# Mutating a nanobody against a GIY-YIG nuclease family protein

The surface that the nanobody covers combines strands, loops, parts of two helices and an aromatic C-terminal tail. It belongs to a GIY-YIG nuclease family protein from Xanthocytophaga flavus, and the sequence used may be a single domain.

Target sequence: MYYYVYITTNPTKTTLYTGVTNDLARRMAEHRENRGNPGSFTGKYHCYKLLYYETFQNINDAISREKEIKLMKHDQKIALIQNQNPRMGFLWF

Starting nanobody: QVQLVEYGGGSVQAGGYLRLSCVASGSTFSDLFLGWYRQAPGKERELVASITNNGVLLYADSVKGRFTISRDNAKNTVYLQMNSLKPEDTAVYYCAAQDLSYNGEPYWGQGTQVTVSS

Here is the predicted structure of the unmutated complex.
Amino acid sequence: MYYYVYITTNPTKTTLYTGVTNDLARRMAEHRENRGNPGSFTGKYHCYKLLYYETFQNINDAISREKEIKLMKHDQKIALIQNQNPRMGFLWF
Amino acid sequence: QVQLVEYGGGSVQAGGYLRLSCVASGSTFSDLFLGWYRQAPGKERELVASITNNGVLLYADSVKGRFTISRDNAKNTVYLQMNSLKPEDTAVYYCAAQDLSYNGEPYWGQGTQVTVSS
């Protein structure tokens, strides 16, 4: 079983969201369907564009990594993303 | 501008295996985010597997444990090893590449037919 820790953004790349899932393709579709919904962070801030993900086989490692990334300052998250995705391009699904 | 050519499609009985390959040209291959998608008749195109420029893997649930994506940057080639094939894997398989050095839409290959008979 694979687990994914991921970072999404809004279309203008001003707000970042960090999440964890065992099905990244389904989760991205859910974020897209929920855009504009004020009941969630990703809906309210339109964070449905995927920038970055990491893959784990152990759920506890994935949860620990998600917490670590959530504690990063914005600039630190940008640096993390840019190590894999230097131009901040939206990863296509 | 990236050009993609798929190889390795064909017909096989259930339980069989196939290996698809996709050769890319026209860009720096090591910068490409690469993937395999498939489209069965009457269905939407769906992600099968992808691999980032740094080797981070993603699989659709329907193929986990059966399919393996890999890349060989020296040969400008991305592979899909398909094991334990099922009739529901029958589809046209497309190679896709996104050049992460540019913020643009993916490039697509022409597709290759995979047919799995029971």

All structures and outcomes here are computed, and none has been checked by experiment. Numbering runs sequentially along each chain and follows no antibody scheme. Each step mutates the template, meaning the best nanobody so far, and is compared with it. The first template has no reliably predicted placement on the target.

## Step 1: L to T at position 57

Changing L to T at position 57, in CDR2, is predicted to be harmless but no help. The model cannot place the nanobody reliably with either residue, so there are no contacts to compare. The template stays.

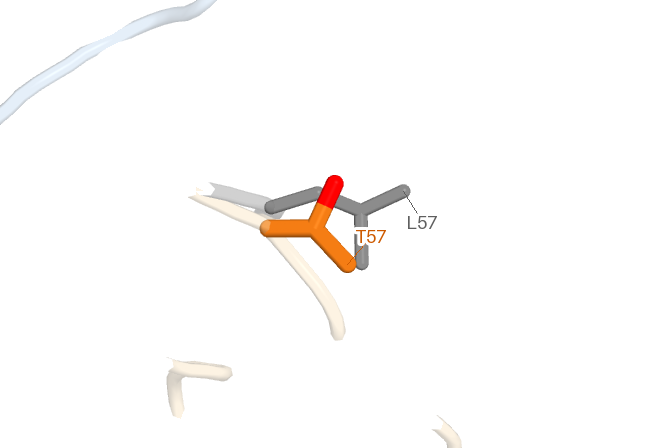
L to T at position 57, with the old side chain gray and the new one orange; target residues, blue in these close-ups, are too distant to appear here. Here and below, any dashes link polar atoms that lie close in one sampled model; the text counts only contacts that most of the models share.

## Step 2: V to N at position 56

The mutation V to N at position 56, in CDR2, is predicted to stabilize the complex greatly. A well-defined arrangement now appears. N56 lies against target Y53 and E54, its backbone hydrogen bonds to target Y53, and its side chain bonds to the backbone of target Y53 and T55. An amide can pair with a strand's exposed edge as valine's side chain cannot, which probably anchors the loop. This becomes the template.

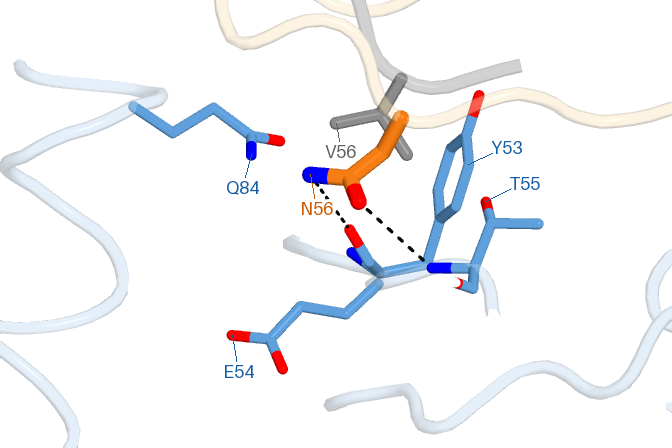
V to N at position 56, with target Y53, E54, T55 and Q84.

## Step 3: L to V at position 58, L to A at 100, N to H at 103

Together, L to V at position 58 (CDR2), L to A at 100 and N to H at 103 (both CDR3) come out far behind in the prediction. No dependable placement remains. L58 had rested on target Y4, L24 and Y53, and L100 on target N85 and L91, while N103 only grazed the target. Shortening both leucines plausibly removes hydrophobic packing, though no single mutation can be blamed.

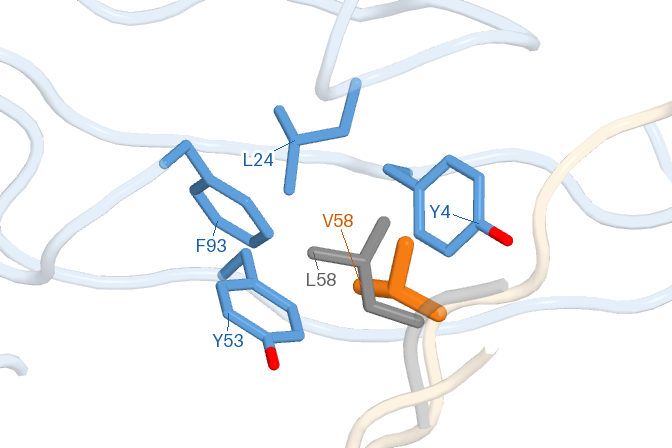
L to V at position 58, with target Y4, L24, Y53 and F93.

## Step 4: L to F at position 100

On its own, L to F at position 100 is predicted to be harmful. The ring keeps leucine's contacts with target N85 and L91 and adds target G89 and F90. Nanobody Y102 gains a hydrogen bond to target R87, while nanobody F33 trades target Y53 for Q84. The extra bulk may shift the fit, and L100 stays.

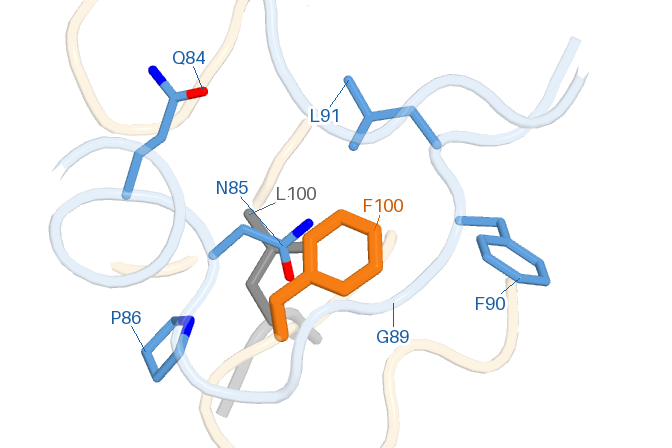
L to F at position 100, with target N85, G89, F90 and L91.

## Step 5: N to D at position 103

The prediction is essentially unchanged by N to D at position 103. Both residues only brush target K13, R87 and G89, perhaps too lightly for the negative charge to profit from the two basic side chains. The template keeps N103.

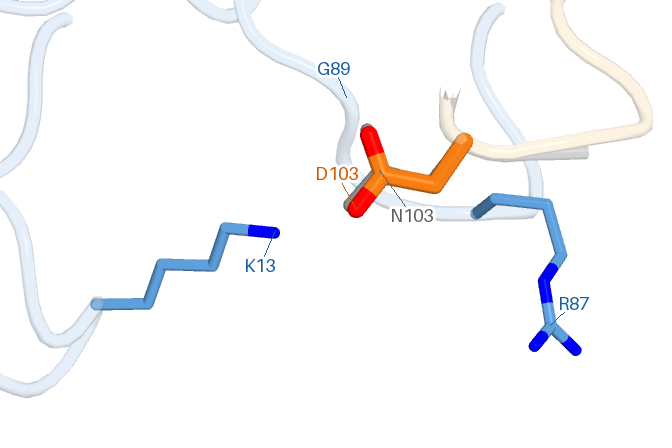
N to D at position 103, with target K13, R87 and G89.

## Step 6: S to I at position 50, N to H at 53, S to E at 101

Combining S to I at position 50 and N to H at 53 (CDR2) with S to E at 101 (CDR3) is predicted to destabilize the complex severely. The model no longer settles on a placement. Nanobody S50 had hydrogen bonded to target Y53, and nanobody N53 to the backbone of target Q84, whereas S101 scarcely reached target R87. Disturbing those bonds is a likely cause, although the mutations are not separated.

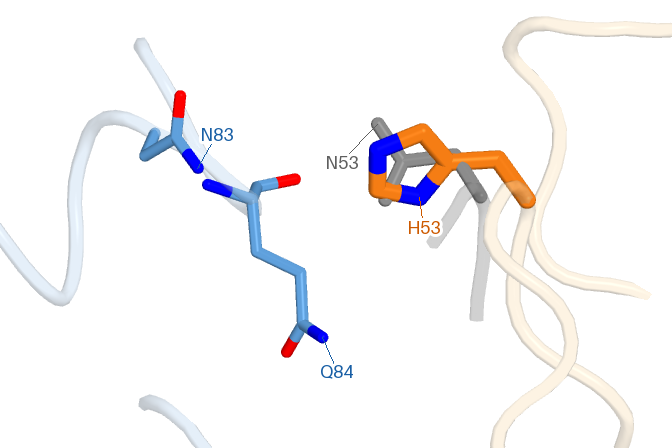
N to H at position 53, with target N83 and Q84.

## Step 7: F to Y at position 33

In CDR1, F to Y at position 33 is predicted to be helpful. The ring still sits against target Y53 and L91, and the added hydroxyl hydrogen bonds to the backbone of target W92. Gaining a polar anchor while keeping the packing probably explains the benefit. Y33 enters the template.

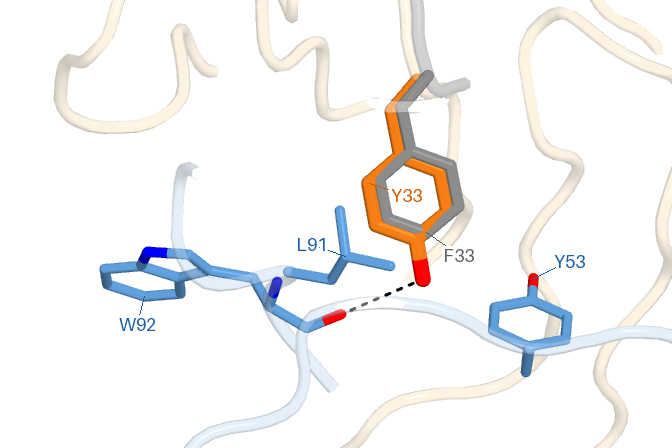
F to Y at position 33, with target Y53, L91 and W92.

## Step 8: P to L at position 106

With P to L at position 106, in CDR3, the design falls far behind in the prediction. Both residues touch target W92, and the losses lie elsewhere: nanobody Y33 gives up its hydrogen bond and its contact with target Y53, and nanobody T52 leaves target Q84. Leucine may nudge the interface out of alignment. P106 stays.

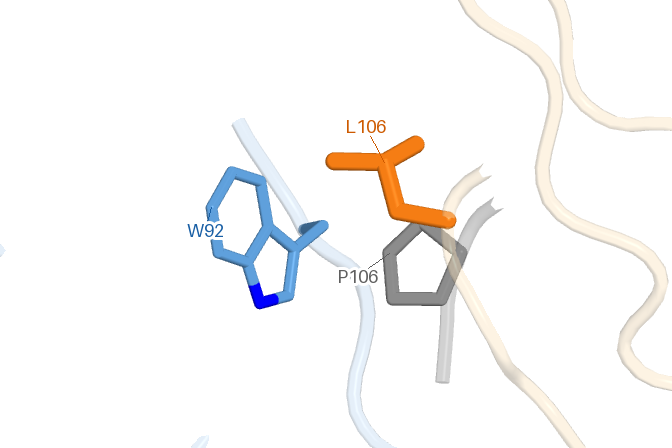
P to L at position 106, with target W92.

## Step 9: L to G at position 100

Replacing L with G at position 100 is predicted to be very harmful, and no reliable placement survives. Glycine has no side chain to lay against target N85 and L91, and it may also loosen CDR3.

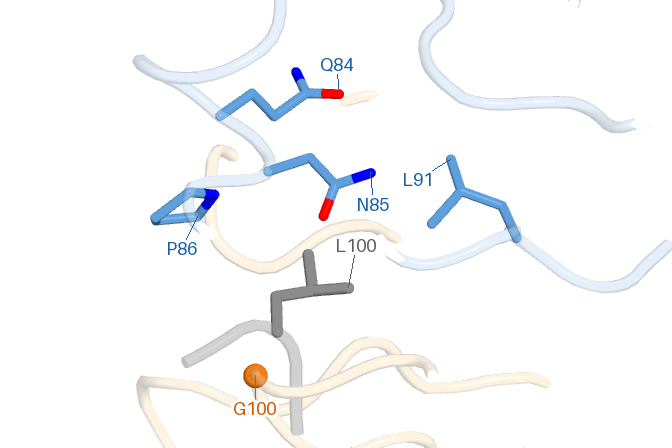
L to G at position 100, with target Q84, N85, P86 and L91.

## Step 10: L to Y at position 100

The mutation L to Y at position 100 comes out behind in the prediction. Tyrosine meets target N85 and L91 just as leucine does, so the contacts do not explain the drop. As with phenylalanine, a flat ring may simply fit less well.

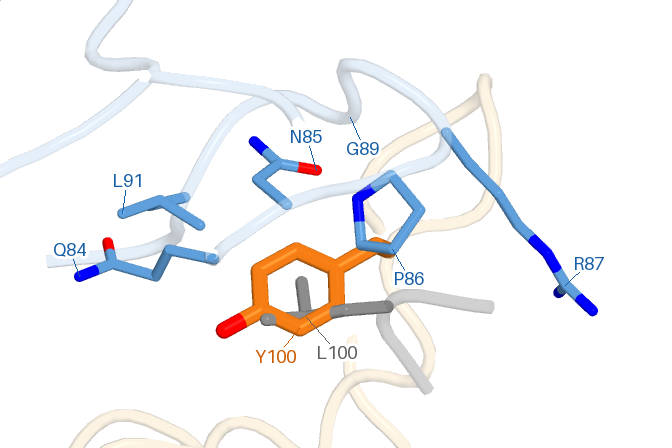
L to Y at position 100, with target N85, R87, G89 and L91.

## Step 11: Y to R at position 33, Q to E at 98, N to I at 103

Made at once, Y to R at position 33, Q to E at 98 (CDR3) and N to I at 103 are predicted to destabilize the complex sharply. The placement becomes uncertain. Y33 had bonded to the backbone of target W92, and Q98 to that of target F90 and W92. Arginine lacks the ring and glutamate cannot donate a hydrogen bond, so either could contribute.

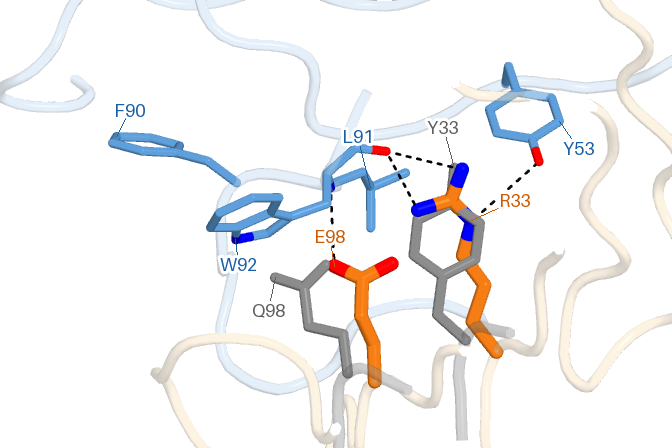
Y to R at position 33 and Q to E at 98, with target Y53, F90, L91 and W92.

## Step 12: L to T at position 100

Going from L to T at position 100 is predicted to be strongly harmful. Threonine retains target N85 but loses L91. Nanobody Y33 forfeits its hold on target Y53 and W92 and bonds to target Q84 instead. A short, polar side chain seems unable to fill leucine's space, and the template is unchanged.

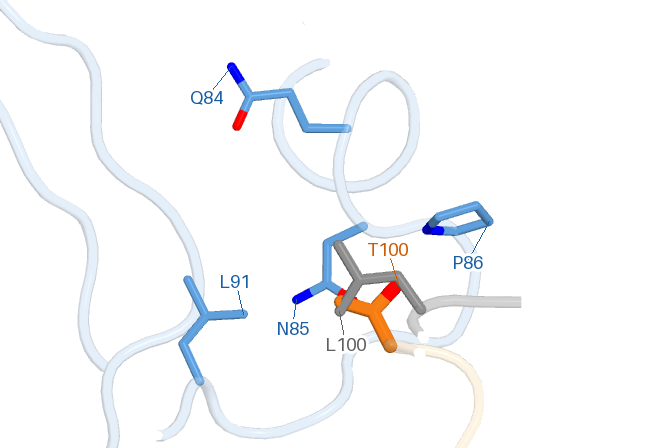
L to T at position 100, with target Q84, N85, P86 and L91.

## Step 13: L to R at position 58

The prediction puts L to R at position 58 far behind. Arginine still touches target Y4 and L24 but loses Y53. Nanobody Y33 and S50 pick up target F93, while Y33 loses its hydrogen bond to target W92. A long, charged side chain probably suits this hydrophobic patch poorly, so L58 remains.

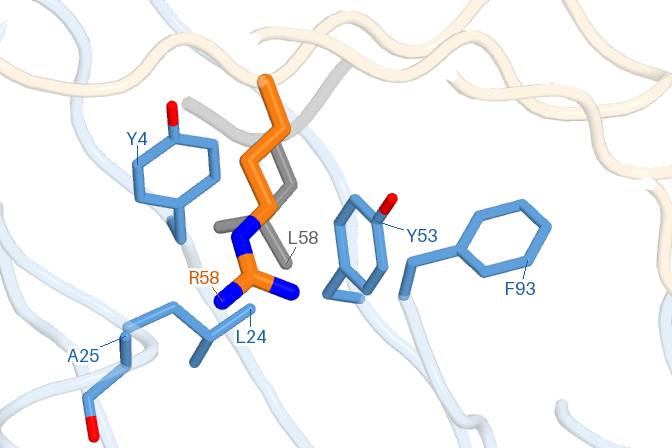
L to R at position 58, with target Y4, L24, Y53 and F93.

## Step 14: L to P at position 57

Changing L to P at position 57 is predicted to stabilize the complex. Proline keeps the backbone hydrogen bond to target T55 and adds packing against it, although nanobody N56 loses its bond to the backbone of target Y53. The ring may also stiffen CDR2 in a suitable shape. P57 joins the template.

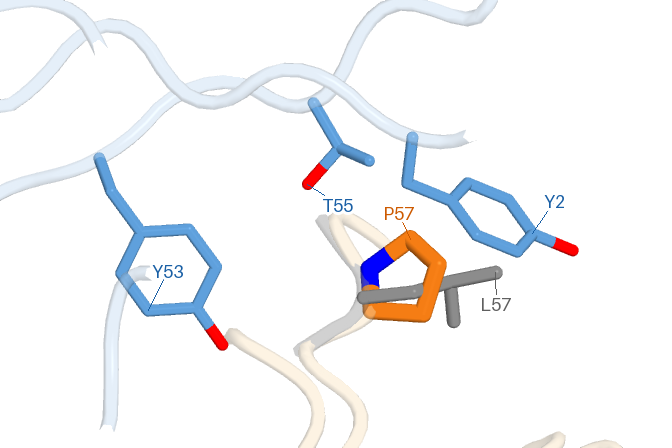
L to P at position 57, with target Y2, Y53 and T55.

## Step 15: N to L at position 54, Q to K at 98, P to D at 106

As a group, N to L at position 54 (CDR2), Q to K at 98 and P to D at 106 come out ahead in the prediction. L54 rests on target Q84, which asparagine hardly reached. K98 gives up glutamine's hydrogen bonds to the target backbone but lies against target W92. D106 keeps proline's contact with that tryptophan and adds a hydrogen bond, presumably to its ring NH. Enclosing target W92 more fully may help, but the credit cannot be divided. All three are carried forward.

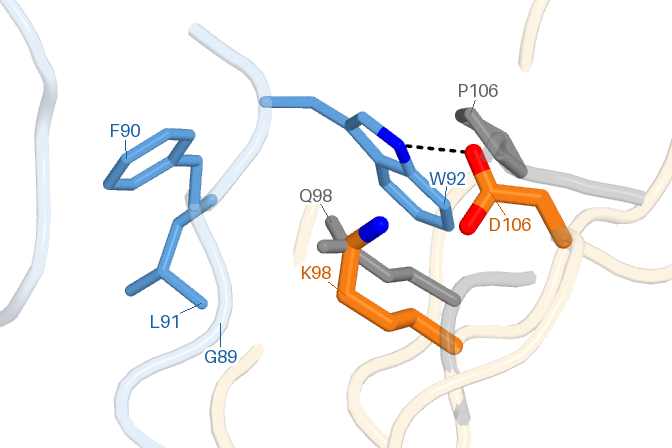
Q to K at position 98 and P to D at 106, with target G89, F90, L91 and W92.

## Step 16: Y to S at position 33, Y to W at 59, N to A at 103

The combination of Y to S at position 33, Y to W at 59 (CDR2) and N to A at 103 is predicted to be highly harmful. The model finds no convincing placement. Y33 had contacted target Y53, L91 and W92, and Y59 had lain on target Y2 with a backbone bond to target Y4. Losing the ring at 33 is a plausible cause, though it is not tested alone.

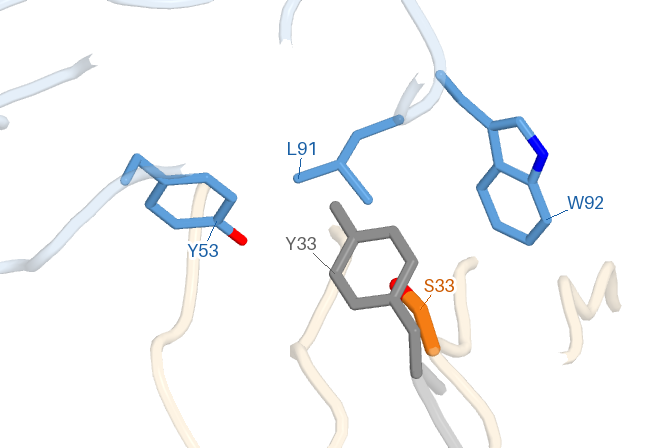
Y to S at position 33, with target Y53, L91 and W92.

## What the predictions favor against this target

The best design is the template from step 15, which carries Y33, L54, N56, P57, K98 and D106. It comes out far ahead of the start, with a confidently predicted interface.

Final nanobody: QVQLVEYGGGSVQAGGYLRLSCVASGSTFSDLYLGWYRQAPGKERELVASITNLGNPLYADSVKGRFTISRDNAKNTVYLQMNSLKPEDTAVYYCAAKDLSYNGEDYWGQGTQVTVSS

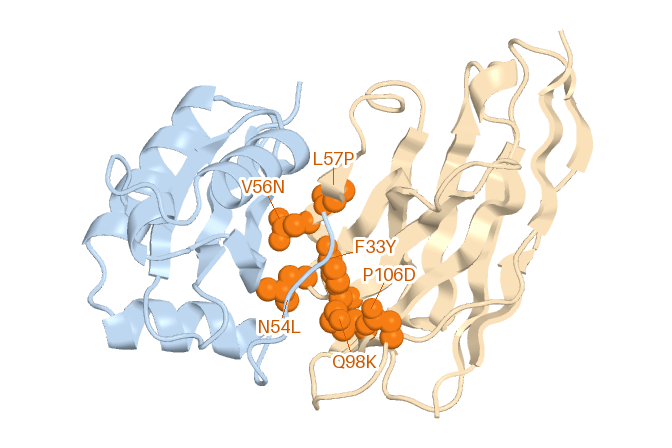
The final complex, with the target pale blue, the nanobody pale orange and the side chains that differ from the start as orange spheres.

Along the target's strands, the predictions favor a CDR2 that hydrogen bonds to the backbone, with asparagine at 56 and proline at 57. They also favor leucine at 58, against target Y4, L24 and Y53. Nanobody S50 and N53 supply further hydrogen bonds, though neither is tested alone.

At the target's aromatic tail, the predictions favor tyrosine at 33, for both its ring and its hydroxyl. Nanobody Y37, L47, A96, K98 and D106 help surround target W92, with K98 and D106 supported only as a set with L54. Position 100 does best with leucine: aromatic rings are plainly worse, and glycine or threonine far worse.

The other changes to avoid are arginine at 58 and leucine at 106. Several unfavorable mutations keep most of their own contacts while Y33 loses its grip, so each one is best judged across the whole modelled interface.